The chemical problem at this site on a polyketide cyclase from Pseudomonadota is its mixed character. Exposed backbone around a glycine-containing turn lies among charged side chains and nonpolar patches, and an antibody has to cover them without leaving polar groups buried and unpaired. Every structure and every effect on binding here comes from a computer prediction rather than a measurement.

Target sequence: MSKAYYSAVLNSPVDHVWNLIRDFNDYPKYIDGVSESRIEDDKRGDETGAVRRFCYGGTWIRQRLTTHSDDRHSFSYAGMDKFPYPMEAERVPAAIDYSGTLNLAPVTEGNLTFVEWFVEFDCPSEDVAPWHDLLMQLIPQWVGSLGRAAEAR

Starting antibody Fv: VH: EVQLVESGGALVQPGRSLRLSCAASGFKVGYFDMHWVRQAPGKGLEWVSGIKAIGGKTGYADSVKGRFTISRDNAKNSLYLQVNSLRAEDTALYYCVKEKPKDPESNDPGKAFEYWGQGTLVTVSS VL: DIVMTQFPLSLPVTPGEPASISCRSSQSLLYSDGLNYLDWYLQKPGQSPQLLIYLASRRASGVPDRFSGSGSGTDFTLKISRVEAEDVGVYYCMQSLKGFTFGQGTRLEIK

Folding the sequences together gives this model.
């Protein structure tokens, strides 16, 4: 329902960035703040339905891979549990149902990568603004971390 | 294995300043909520300060607010407490503390203090 | 400001016998999520505190099942079903609903 969207151009070729992110279990390799990750079922990290369990910023999170395409350089995921608001506040926003999508496209001039990362979420209307503000701080950090990880190779 | 090693405690006169350090190993200090807790000699435990992993928001006990500053250096994997305008009542063993991770699957909001260092002693005496 | 009060402050115990330590908060620690934000810590002689019980009743990893926590709201109890020599030390409760506040401690010692 509500959406937090961010896009950028990364200083790396699209196939290089895709190889870094295409395995759903590789989150710790490119996102600062993810301390560990494990696939909970017997699926591969490029197989739709795979569930990852990882720790981000001191919170355990489970997500299901809902779409995956090597041809489109794209994957989407859905949270299996509501994600709790990670910061203290006088009135703490309600935990959200959410999904995320990462899409890459080549920028042929310069052999670079266009990346977009967006999170769609559901919460009571009074909680939309604080969640949107938080996600608009986090998603750019995630994209920046990905860019740094891609350049380190 | 998680380890927390504090340093920087000393014997100082009132009004002086110290910088307490906590070197972490076995985890990245910037990825978890971290705290300082102190214990005056022969006394109980008092929470002093905390810093959030996400957003980096800090908090302080009223007794130290405006005098103490918590910070971290993720490159050095270290947590710090700058302690200024020290008073006799700040005399204590200062512990570095790692908060338990939150786990929504098990309905755990994660506020317990799961790992403690061995402490560094600050003595404020004229 | 939540005040945490422990009793007794000193608890001499015969080995093999049960022990019970009480903790009372000035405000309810039961939040709207149905959880009680109350932990128990043990500080053995010469050591740092260690987590025993969190959320009133959940044992931390590696804690023997002779330790149990119970209670809700403002009144909480830590029980040791059979005290052993290594259980000596000071026991602290802590609330984490509004900031972090410890009780004054209960010294458990062998008679």

Numbering runs sequentially along each chain. At the start, heavy Tyr31 and Phe32 in CDR-H1 lie near target Ser35 and Gly58, while CDR-H2 touches target Tyr56 and Gly57. CDR-H3 hydrogen-bonds to the backbone of target Gly58 and Trp60 and forms salt bridges with target Arg53, Arg62 and Glu88. Each mutant is built on and compared with the incumbent, the best design so far.

The model suggests that heavy Tyr31→Phe/Phe32→Val/Asp103→Asn leaves affinity far lower than before. No reliable pose emerges, so only the old contacts can guide us. The changes remove the hydroxyl of a tyrosine that hydrogen-bonds to the target Gly33 backbone, a ring resting on target Ser35, Cys55 and Gly58, and a charge paired with target Arg53. Any of these could matter.

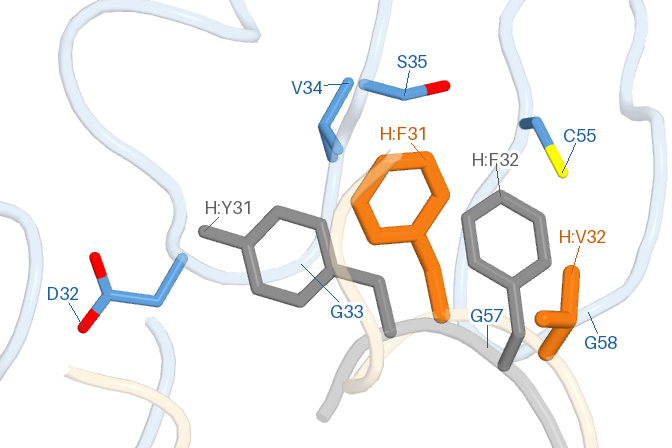
Heavy Tyr31→Phe/Phe32→Val near target Gly33, Ser35, Cys55 and Gly58, with old side chains gray, new ones orange and target residues blue. The close-ups each come from a single predicted structure, whose polar contacts are dashed; the description keeps to bonds found in a majority of the models.

It seems that heavy Tyr31→Arg/Phe32→Ser/Ile54→Val, placed in the incumbent, is very unfavorable to predicted binding. Again the complex cannot be modeled with confidence. Both CDR-H1 rings go, and the side chain touching target Tyr56, Gly57, Pro86 and Leu138 shrinks, so the cause remains ambiguous.

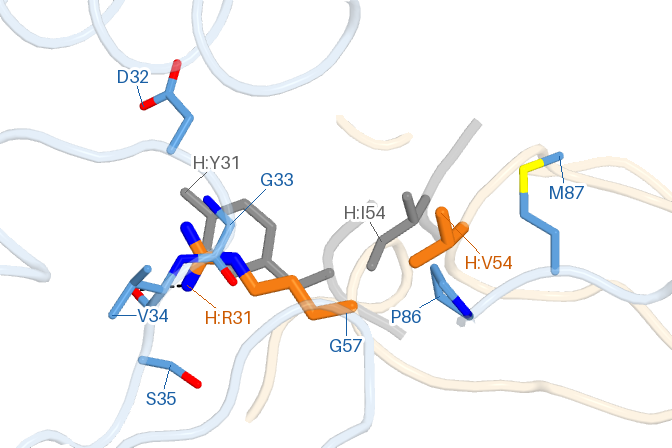
Heavy Tyr31→Arg/Ile54→Val near target Gly33, Ser35, Gly57 and Pro86.

It would seem that heavy Tyr31→Asp leaves computed affinity about where it was. Aspartate gives up target Asp32, Val34 and the hydrogen bond to Gly33, but still touches Gly33 and Ser35. It also keeps the backbone hydrogen bond with target Gly58, which needs no particular side chain. The ring looks dispensable, though the starting design stays the incumbent.

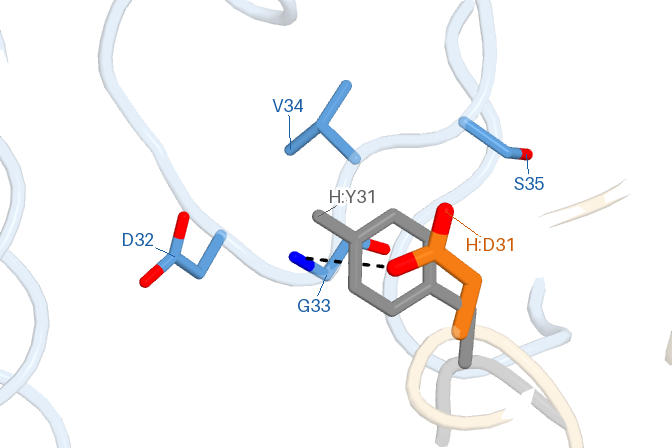
Heavy Tyr31→Asp beside target Asp32, Gly33, Val34 and Ser35.

Consider heavy Pro101→Gly, which worsens predicted binding sharply. The proline touches only target Gly58, yet the mutant has no dependable pose. Proline restricts the backbone and glycine frees it, so my inference is that the ring holds CDR-H3 in shape for the hydrogen bonds of neighboring heavy Lys102.

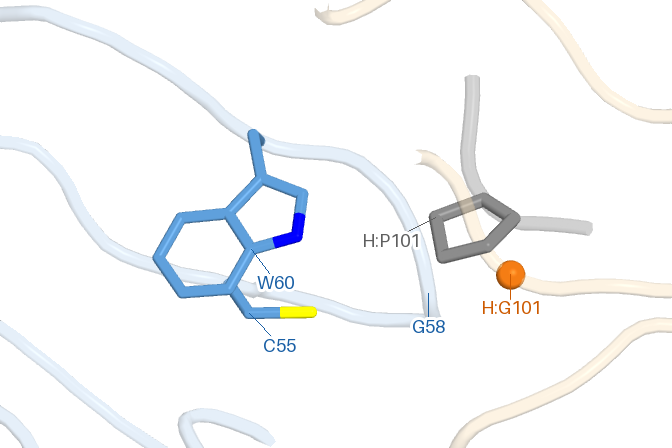
Heavy Pro101→Gly near target Cys55, Gly58 and Trp60.

Modeled binding under heavy Phe32→Leu is severely impaired. Leucine still reaches target Gly58 but loses Ser35 and Cys55, and a new contact between heavy Pro101 and target Trp60 does not compensate. A flat ring probably fits against this turn better than a branched chain does. Losing it could also account for both earlier triple mutants.

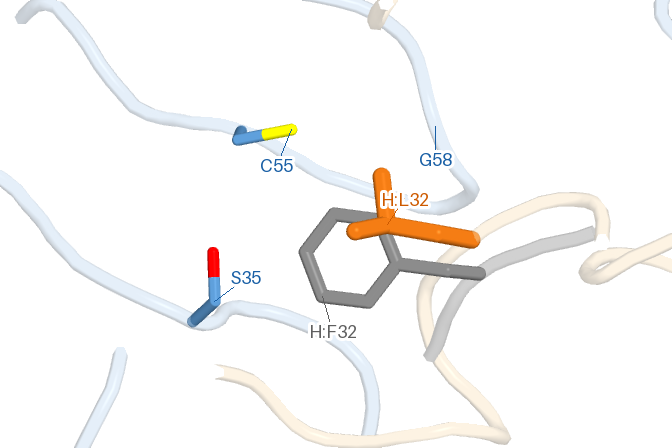
Heavy Phe32→Leu facing target Ser35, Cys55 and Gly58.

Modeling suggests that, upon heavy Phe32→Thr/Pro101→Ser/Lys111→Tyr, the binder loses a great deal of affinity. With no trustworthy pose, there are no new contacts to read. The mutant alters two positions already shown to be sensitive, so it says little about the lysine's salt bridge with target Glu88.

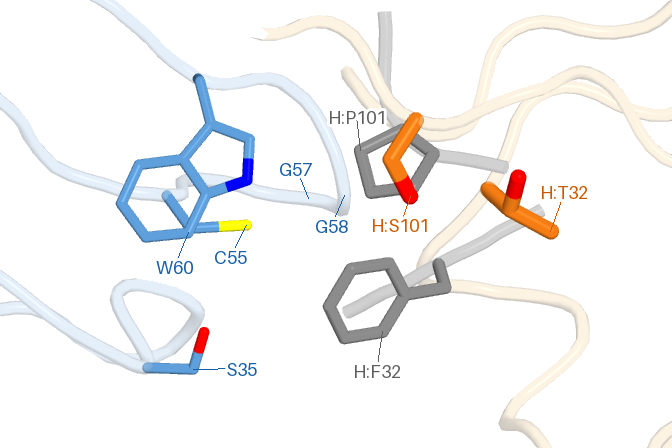
Heavy Phe32→Thr/Pro101→Ser near target Ser35, Cys55, Gly58 and Trp60.

The model suggests that heavy Gly55→Leu leaves affinity far higher than before. This CDR-H2 glycine has no steady contact, whereas leucine packs against Gln137 and Leu138 on a target helix. Next door, heavy Ile54 trades target Pro86 for Gly33. Burying more nonpolar surface against the helix is the likely source of the gain, and this mutant becomes the incumbent.

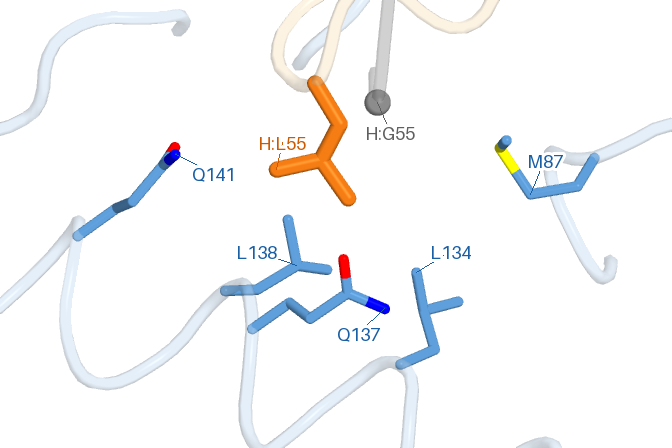
Heavy Gly55→Leu beside target Leu134, Gln137, Leu138 and Gln141.

It seems that heavy Tyr31→Asp/Pro104→Ile/Pro109→Leu is favorable to predicted binding. Isoleucine keeps the proline's contacts with target Thr59 and Pro84 and adds Asp81 and Phe83. It also gains a backbone hydrogen bond with target Trp60, plausibly because it has the amide hydrogen that proline lacks. Heavy Leu109 reaches target Pro84 from a previously idle position, light Tyr31 picks up target Val92, and heavy Ile54 lets go of Gly33.

Heavy Asp31 sits as it did when it was neutral alone, which points toward the CDR-H3 changes, although their shares cannot be separated. All three pass into the new incumbent.

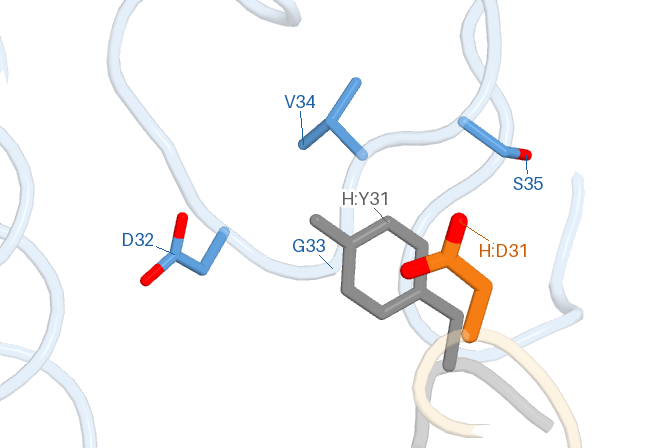
Heavy Tyr31→Asp with target Asp32, Gly33, Val34 and Ser35.

It would seem that light Tyr31→Phe leaves computed affinity essentially unchanged. Either ring in CDR-L1 rests on target Val92, a nonpolar partner with no apparent use for the hydroxyl. The incumbent keeps its tyrosine.

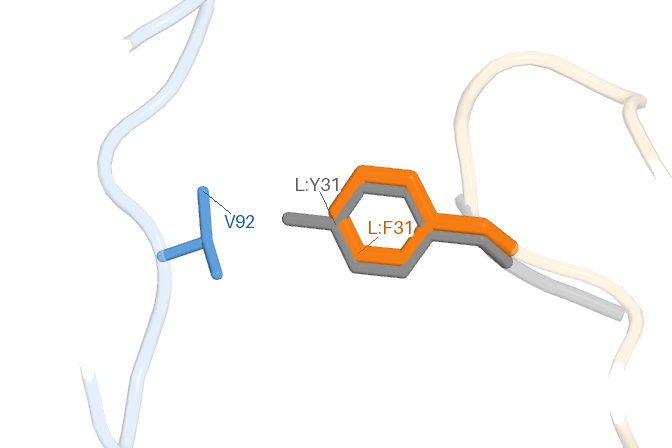
Light Tyr31→Phe next to target Val92.

Consider heavy Lys57→Arg/Asp103→Phe/Glu105→Asp, which tends to leave predicted binding alone. Arginine retains the lysine's contact with target Met87 and adds a hydrogen bond to Gln137. Phenylalanine stays on target Trp60 but cannot pair with Arg53. The shorter acid at heavy 105 still bridges target Arg53 and Arg62, and no longer crowds the like-charged Glu40. Gains and losses may cancel, and none of the changes is kept.

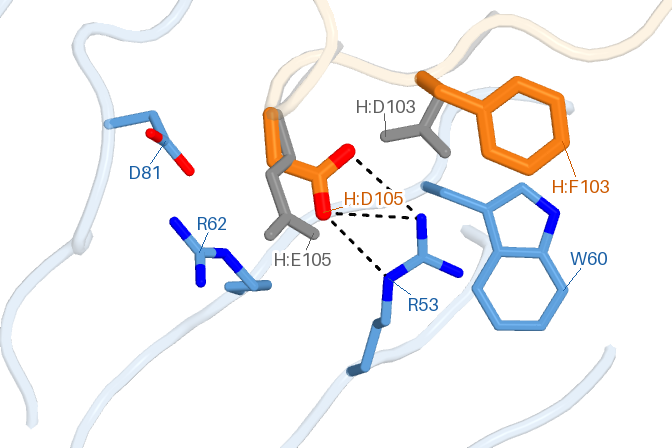
Heavy Asp103→Phe/Glu105→Asp near target Arg53, Trp60 and Arg62.

Modeled binding under heavy Asp103→Glu is preserved. The longer acid makes the same salt bridge with target Arg53 and the same contact with Trp60. The position evidently has room for an extra methylene, but the incumbent stands.

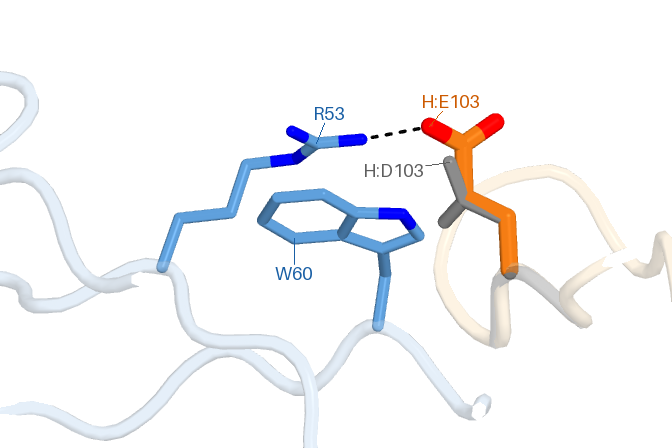
Heavy Asp103→Glu with target Arg53 and Trp60.

Modeling suggests that, upon heavy Ile54→Val, the binder retains its affinity. Valine holds on to target Tyr56 and loses Gly57, so the missing carbon seems to contribute little in this background. Isoleucine remains in the incumbent.

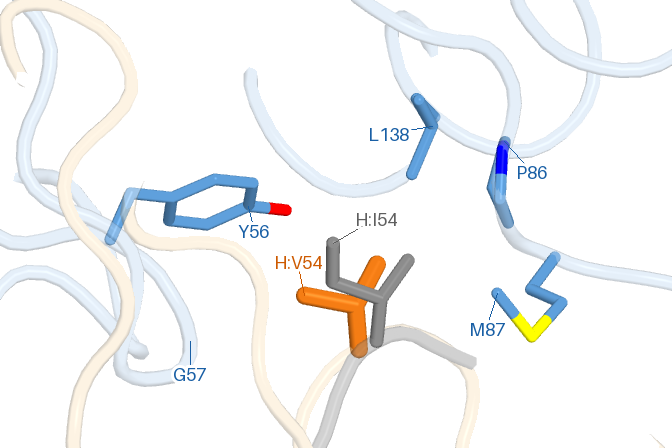
Heavy Ile54→Val near target Tyr56 and Gly57.

The model suggests that heavy Lys102→His/Asp103→Ile/Lys111→Tyr leaves affinity lower than before. Histidine preserves the backbone bonds to target Gly58 and Trp60, and isoleucine still touches Trp60. However, the salt bridges from heavy 103 to target Arg53 and from heavy 111 to Glu88 disappear, the tyrosine finds no steady partner, and heavy Glu105 now sits near the like-charged target Asp81. Since an earlier mutant tolerates losing the first bridge, I suspect the second, but it is not tested alone.

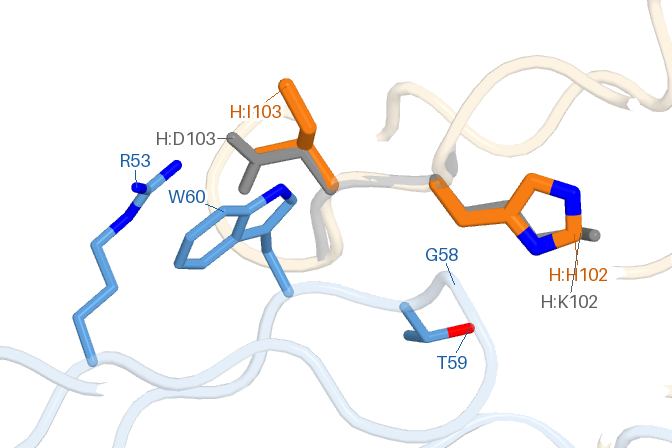
Heavy Lys102→His/Asp103→Ile near target Arg53, Gly58, Thr59 and Trp60.

It seems that heavy Asp31→Gln/Phe32→Tyr/Asp103→Val is inconsequential for predicted binding. Glutamine keeps the backbone bond with target Gly58 and hydrogen-bonds to the Asp32 backbone. Tyrosine covers Gly58 just as the incumbent's phenylalanine does, consistent with a need for a ring. Valine touches target Trp60 but forfeits Arg53, while heavy Glu105 loses its bridge to Arg62 and nears Asp81. The contacts do not explain why these losses cost so little, and the incumbent stays.

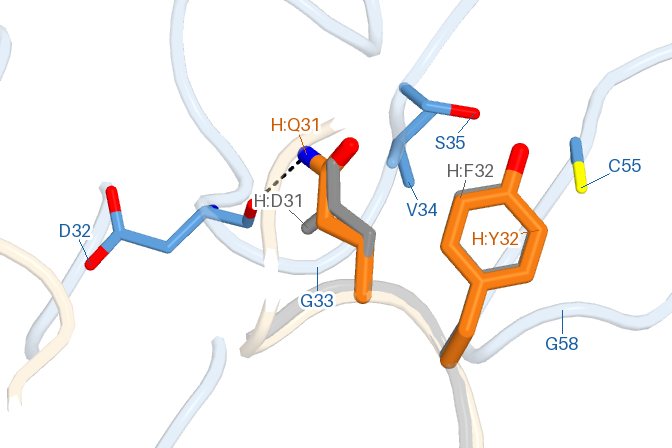
Heavy Asp31→Gln/Phe32→Tyr near target Asp32, Ser35 and Gly58.

It would seem that heavy Leu55→Val/Asp103→Trp/Glu105→Asp leaves computed affinity lower. Valine only grazes target Gln137, Leu138 and Gln141. Tryptophan touches target Trp60 without pairing with Arg53, and heavy Asp105 keeps both arginine bridges. Elsewhere, heavy Ile54 regains target Gly33 and heavy Asp31 loses Ser35. Because a similar combination at 103 and 105 is tolerated, the shorter reach to the helix is the likeliest cause, though tryptophan's bulk may contribute.

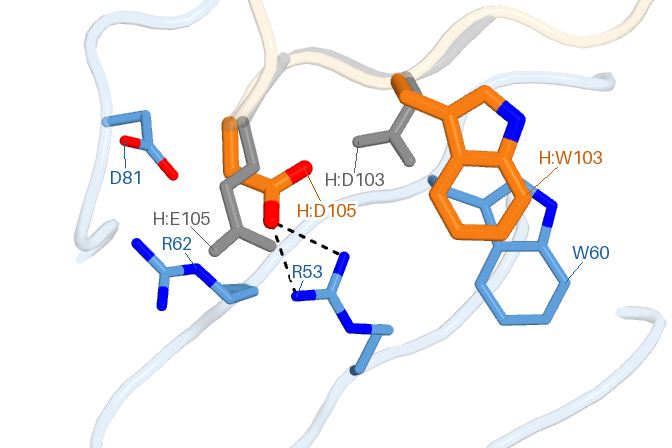
Heavy Asp103→Trp/Glu105→Asp near target Arg53, Trp60 and Arg62.

The best design overall carries heavy Tyr31→Asp/Gly55→Leu/Pro104→Ile/Pro109→Leu. It has a confidently modeled interface and is predicted to bind far better than the start.

Final sequence: VH: EVQLVESGGALVQPGRSLRLSCAASGFKVGDFDMHWVRQAPGKGLEWVSGIKAILGKTGYADSVKGRFTISRDNAKNSLYLQVNSLRAEDTALYYCVKEKPKDIESNDLGKAFEYWGQGTLVTVSS VL: DIVMTQFPLSLPVTPGEPASISCRSSQSLLYSDGLNYLDWYLQKPGQSPQLLIYLASRRASGVPDRFSGSGSGTDFTLKISRVEAEDVGVYYCMQSLKGFTFGQGTRLEIK

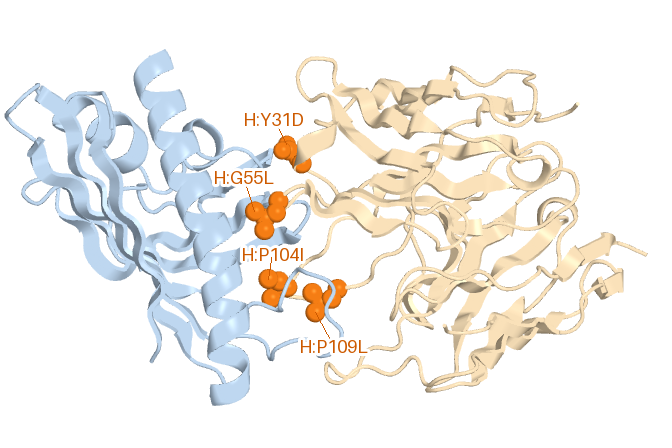
The whole final complex, with the target pale blue, the binder pale orange and side chains that differ from the start as orange spheres.

For this target, the predictions favor an aromatic ring at heavy 32 over target Gly58, proline at heavy 101, and a nonpolar side chain at heavy 55 long enough to reach target Gln137 and Leu138. They also favor, as a pair, isoleucine at heavy 104 and leucine at 109 around target Pro84, with CDR-H3 backbone bonds to Gly58 and Trp60 intact. On weaker evidence, keep an acid at heavy 105 facing the target arginines and lysine at heavy 111 facing Glu88. Heavy 31 and 103 accept varied side chains, and heavy 54 and light 31 tolerate conservative changes. Avoid removing the ring at heavy 32, loosening the backbone at 101 or shortening the side chain at 55.